Mutating a minibinder against a putative hydrolase

The target is a putative haloacid dehalogenase-like hydrolase from Microthrixaceae.

Target sequence: MSAEVPTSWFVEAPRNLDLVGLDADDTLWETEGGFQDIASRFEALMAPYLLADAVAGAHLDDVERRNLAVFGYGVKGFTLSMIETAIMLSDGAVGGDDIARILDWSREMLGNALEPYPGVTEALALLARTGLRRSIITKGDLFEQETKVAASGLSEWVDGVEILPEKDLAHYNAVLRRWGVDPARFVMIGNSVRSDILPVLELGGWAIWVPSVNQWIHEVAEPPLDHPRFAVAASLGSAVELIGR

Starting binder sequence: QKKLTEKELQKANIKLQIDTQKAVVKRRAEEVAASSSGSSSGAEKRRSLRIAKEILAWLQAQEAKM

Predicted starting complex, target first:
Amino acid sequence: MSAEVPTSWFVEAPRNLDLVGLDADDTLWETEGGFQDIASRFEALMAPYLLADAVAGAHLDDVERRNLAVFGYGVKGFTLSMIETAIMLSDGAVGGDDIARILDWSREMLGNALEPYPGVTEALALLARTGLRRSIITKGDLFEQETKVAASGLSEWVDGVEILPEKDLAHYNAVLRRWGVDPARFVMIGNSVRSDILPVLELGGWAIWVPSVNQWIHEVAEPPLDHPRFAVAASLGSAVELIGR
Amino acid sequence: QKKLTEKELQKANIKLQIDTQKAVVKRRAEEVAASSSGSSSGAEKRRSLRIAKEILAWLQAQEAKM
């Protein structure tokens, strides 16, 4: 019985690659598990204010979705959405102690030591030997992502870090213009089909999907298995091997 | 207590991914059944179906480890 992520090769072999983009959250280190943990604690905190079969998490998802355009991605925006949801669900009765708990959870997540997944540093070292330029390309809050990259110890293995408010065609195109790279010579490695794969393929680049068991519900999308510039790898290390062919 | 709740959320997330992937496998199987045997388009559809099934098997194996 197969228990491993399949490896699928590009239908067309990439030629003359110049830049490798590397997703960060849930590709180089874990992030979504922390959000899920806080969401669980939020559900428990809100339970006294809820009617019998109401679910605080569903309301939080709705509030977050609305607030992305205003607060952006990241732990700080998530925190503001939790506070807004708590006020809404409690009809204003939520107390200062509850708000302080929400703040403490977020502070803990932002302050935790960050460890890359096992094998990541080794994979980046192998990638460095190819001579290809390497950039972390991550979506999120500038300060939060700078702090995570610094804490990871991975800065020495890349030639740059791009922190974007959104991963769409326009933002990827702007990254490639800054690096002076033709899309056909760019490959993105990441866990999110919606953010790391589809926009890059649309731009004309190459994409390697490294699946994660934890995905934020808004990032789930069907992998584009038929696309000639798309590949699947079990790990960052396996993805690097696809490039080195 | 916290560990049990976290496990429940992880299981719900993986079940959502499994259900989504099952739908992908079903759609791709229908595309293969409708395609001409021996064509290059049919061969690519069969390859994509195989990969989709392997992704589903991997997700199910991850769920079983939880």

All structures and binding outcomes here come from prediction, not measurement.

In the Lys3Phe, Ala61Ser design, the predicted bond with the target is stronger than in the starting binder. The start has no reliable placement, but now Phe3, in the binder's opening loop, rests against target Glu43 and Ala44. Ser61, in the second helix, touches target Ser2 and Ala3 and hydrogen-bonds to the Ala3 backbone. Either could help anchor the binder, and both are carried forward.

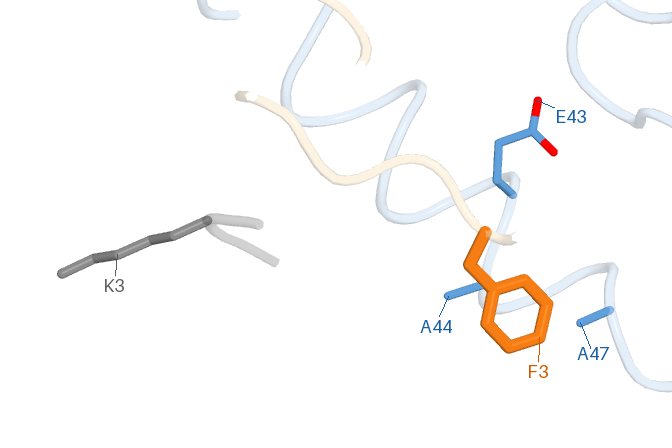
Lys3Phe near target Glu43, Ala44 and Ala47, with the old side chain gray, the new one orange and target residues blue. Here and below, any dashes link polar atoms that lie close in one sampled model; the text goes by what most predictions agree on, which may be fewer bonds.

One would expect the Thr5Tyr, Asn13Ser, Arg47Met design to bind more weakly than the best design so far. Its placement becomes uncertain. Thr5 only grazes target Ser40, but first-helix Asn13 hydrogen-bonds to the target's Gln215 backbone, and second-helix Arg47 to its Ser8 and Trp9. Shorter serine and nonpolar methionine may forfeit these bonds.

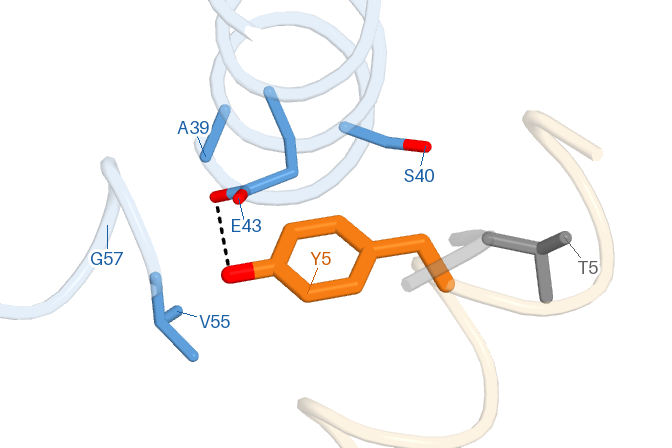
Thr5Tyr near target Ala39, Ser40 and Glu43.

After Val24Asn and Arg47Lys, predicted affinity is higher, and both mutations stay. First-helix Asn24 lies against target Glu222 as valine did, perhaps making a better polar neighbor for the acid. Lys47 gives up arginine's hydrogen bonds, and Ser61 loses its own, while binder Leu16 and Gln17 gain contact with target Val220. The benefit may therefore be indirect.

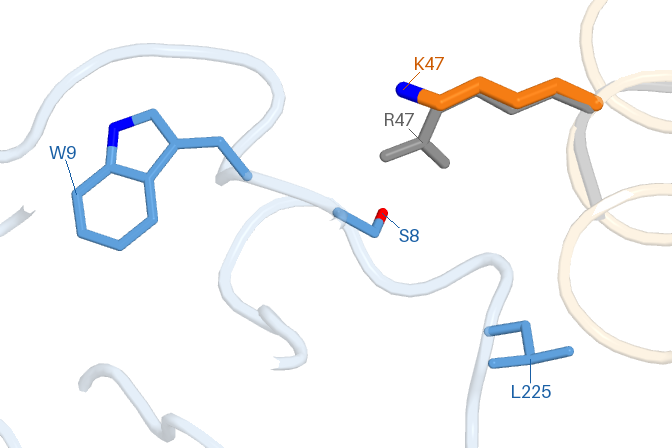
Arg47Lys near target Ser8, Trp9 and Leu225.

Consider Phe3His, Leu4Lys and Glu54Ala. Relative to the best design so far, predicted affinity is sharply lowered. No dependable complex emerges. Histidine offers target Glu43 and Ala44 a smaller, more polar ring, and alanine shortens the second-helix side chain covering target Pro6. Leu4 bonds to target Ser40 through its backbone, which lysine could also do, so its role is unclear.

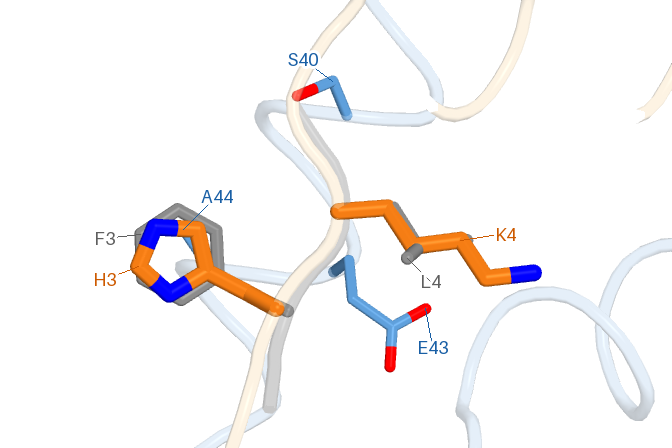
Phe3His and Leu4Lys near target Ser40, Glu43 and Ala44.

With Gln21Leu and Arg28Ile in place, modelled binding is much weaker than for the best design so far. The binder's position is unresolved. In the first helix, Gln21 merely brushes target Pro223, whereas Arg28 leans on target Leu225 and forms a salt bridge with Asp226. Isoleucine cannot pair charges, making that loss the likelier cause.

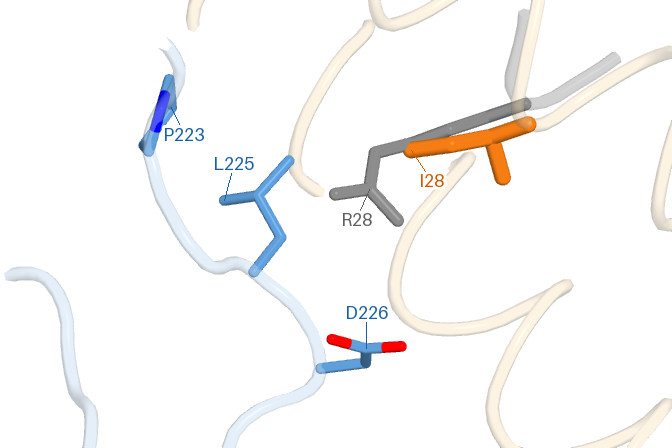
Arg28Ile near target Pro223, Leu225 and Asp226.

In the Glu6Tyr, Ile14Thr, Asn24Ser design, the predicted bond with the target is weaker than in the best design so far. The binder shifts. Tyr6 removes a negative charge beside target Asp37, but its backbone bond moves from target Ser40 to Glu43. Thr14 loses isoleucine's contact with target Val213, Ser24 hardly reaches Glu222, and Phe3 leaves Glu43 and Ala44. New contacts, including Phe3 with target His59, apparently do not compensate.

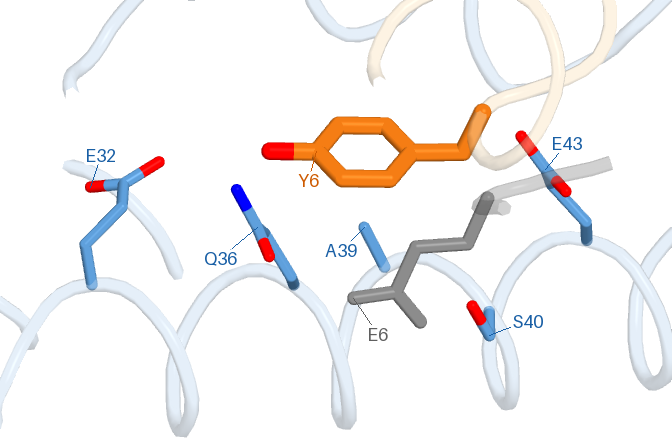
Glu6Tyr near target Gln36, Ala39, Ser40 and Glu43.

One would expect the Lys47Leu, Ile55Val design to bind far more weakly than the best design so far. It finds no convincing placement. Second-helix Ile55 sits against target Pro6 and Trp209, and valine, one carbon smaller, may underfill this hydrophobic site. Lys47 has little contact to lose, though removing its charge could also matter.

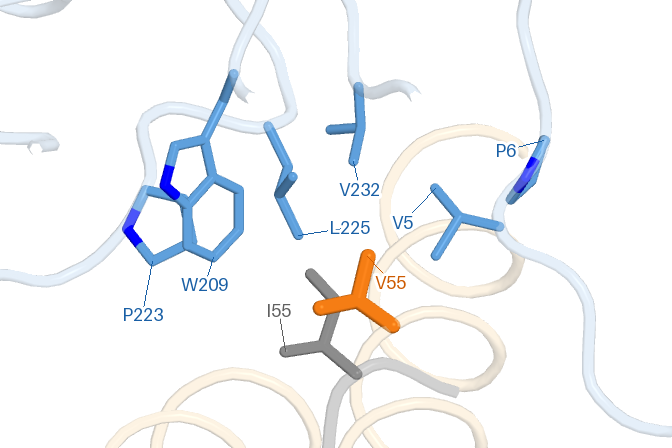
Ile55Val near target Pro6, Trp209 and Leu225.

After Gln1Trp and Gln62Tyr, predicted affinity is lower. Trp1 spreads across target Ala47, Leu50 and Ala54 but loses glutamine's hydrogen bond to the Leu50 backbone. Second-helix Tyr62 keeps the contact with target Val213. Binder Arg28 and Lys65 even gain hydrogen bonds, so the contacts do not readily explain the decline.

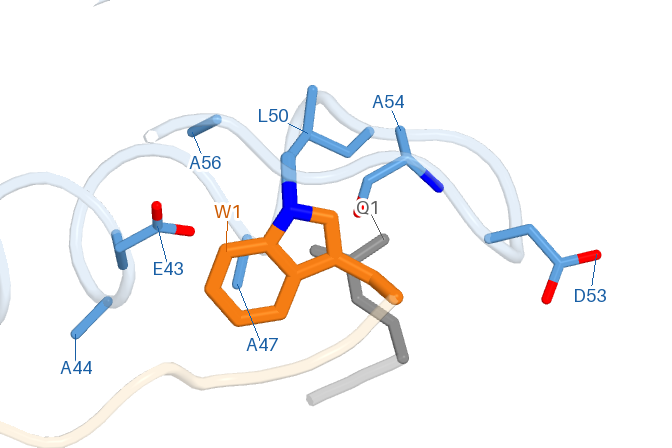
Gln1Trp near target Ala47, Leu50 and Ala54.

Consider Glu6Asn, Gln17Tyr and Asn24Tyr. Relative to the best design so far, computed affinity is greatly lowered. The model cannot place this binder reliably. Gln17 hydrogen-bonds to the target's Val213 backbone and touches Val220, a fit that a bulky ring may spoil. Tyr24 could likewise crowd target Glu222, and any benefit of a neutral Asn6 beside target Asp37 is hidden.

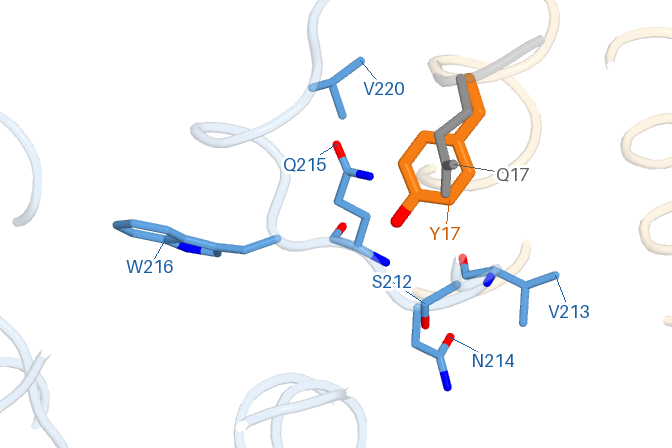
Gln17Tyr near target Val213, Gln215 and Val220.

With Gln1Gly, Glu6Leu and Gln17Arg in place, predicted binding is far weaker than for the best design so far. Again the placement is uncertain. Glycine removes the side chain beside target Ala47, and leucine puts a nonpolar group by target Gln36 and Asp37. Arginine can donate hydrogen bonds but may be too long to reproduce glutamine's bond to target Val213.

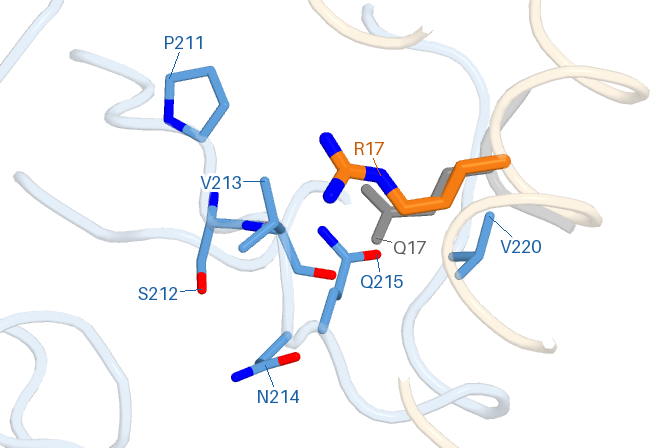
Gln17Arg near target Val213, Asn214 and Val220.

In the Gln1Leu, Gln17Arg, Gln21Asn design, the modelled bond with the target is much weaker than in the best design so far. No settled complex appears. Gln21 has little contact to lose, so suspicion falls on the hydrogen bonds that Gln1 and Gln17 make to the target backbone. Gln17 is replaced in this and the previous two designs, though never alone.

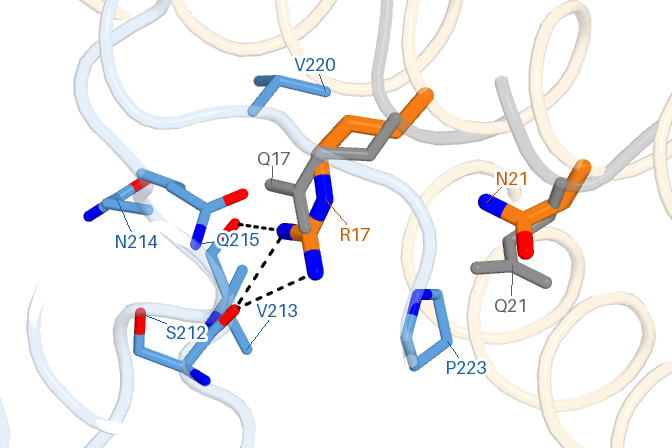
Gln17Arg and Gln21Asn near target Val213, Val220 and Pro223.

One would expect the Gln10Glu, Lys47Arg, Ser61Ala design to bind more weakly than the best design so far. Arg47 regains a hydrogen bond to the target's Trp9 backbone, while positions 10 and 61 stay only lightly engaged. The contacts give no clear reason, although first-helix Glu10 adds negative charge toward an acidic target.

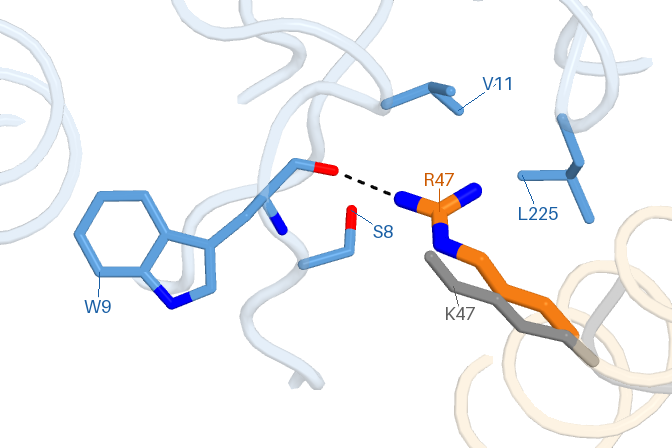
Lys47Arg near target Ser8 and Trp9.

After Leu4Ser, Thr20Ile and Trp58Phe, predicted affinity is much lower. The binder loses its defined position. Second-helix Trp58 spans target Glu4, Val5, Pro211 and Val213, and phenylalanine's smaller ring probably cannot cover both of these loops. The changes at Leu4, beside target Ser40, and Thr20, against target Val220, may contribute too.

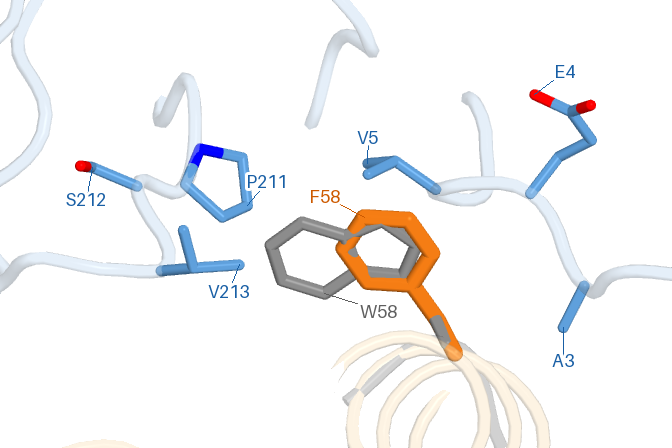
Trp58Phe near target Glu4, Val5, Pro211 and Val213.

Consider Leu4Arg, Glu8Asp and Thr20Leu. Relative to the best design so far, predicted affinity is raised. Arg4 keeps the backbone bond to target Ser40, adds a backbone bond and salt bridge to Glu43, and touches Val55. Since the design with Lys4 fared badly, positive charge alone is no guarantee. Leu20 gives target Val220 a hydrophobic partner as binder Leu16 withdraws, and Ser61 recovers its bond to target Ala3. Position 8 makes no lasting contact either way. All three mutations are kept.

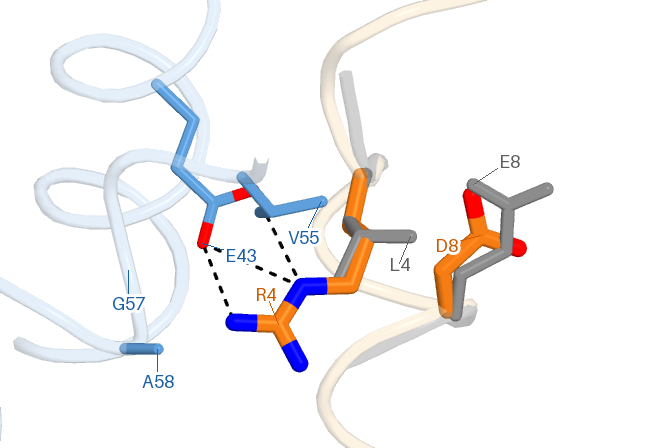
Leu4Arg and Glu8Asp, with target Glu43, Val55 and Gly57.

With Lys2Arg, Glu6Lys and Glu44Ile in place, predicted binding is stronger than for the best design so far. Lys6 keeps the backbone bond to target Ser40 and reaches Gly33, while second-helix Ile44 settles against target Asp226. Both replace acids near target aspartates, plausibly easing repulsion. Arg2 trades contacts with target Ala47 and Leu50 for Ala52. Binder Gln10 and Ser48 gain hydrogen bonds to target Gln36 and the Leu225 backbone, respectively. All three mutations are kept.

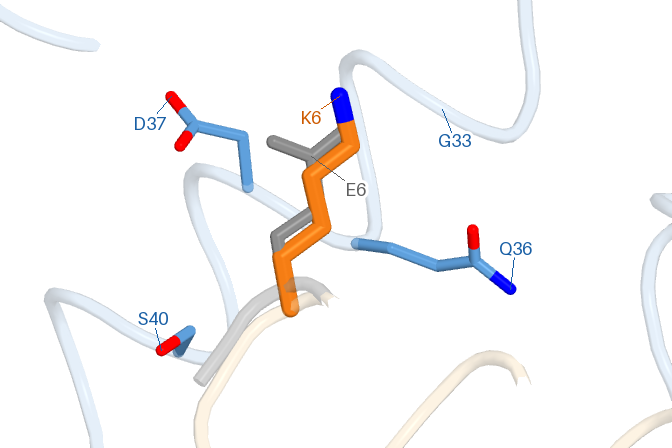
Glu6Lys near target Gly33, Gln36, Asp37 and Ser40.

This design is the best overall, with a confidently modelled interface and far better predicted binding than the start.

Final binder sequence: QRFRTKKDLQKANIKLQIDLQKANVKRRAEEVAASSSGSSSGAIKRKSLRIAKEILAWLQSQEAKM

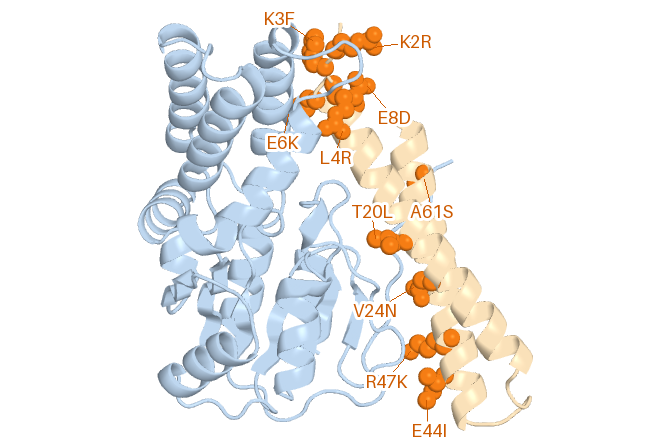
The final complex, with the target pale blue, the binder pale orange and side chains that differ from the start as orange spheres.

The predictions favor a binder that meets this target's acids with positive charge: Arg4 at Glu43, Lys6 near Asp37, Arg27 at Glu222, and Arg28 at Glu222 and Asp226. They also favor ample hydrophobic side chains, with Phe3 on target Glu43 and Ala44, Ile14 on Val213, Leu20 on Val220, Ile55 on Pro6 and Trp209, and Trp58 bridging the target's N-terminal loop and its Pro211 to Val213 stretch. Neutral polar side chains suit the target's exposed backbone, with Asn13 at Gln215, Gln17 at Val213, Ser48 at Leu225 and Ser61 at Ala3.

They argue against shrinking binder Ile55 or Trp58, replacing Gln17 or Arg28, putting acids beside target acids, and assuming that larger aromatics help. Because every design combines mutations, these preferences for individual positions remain inferences.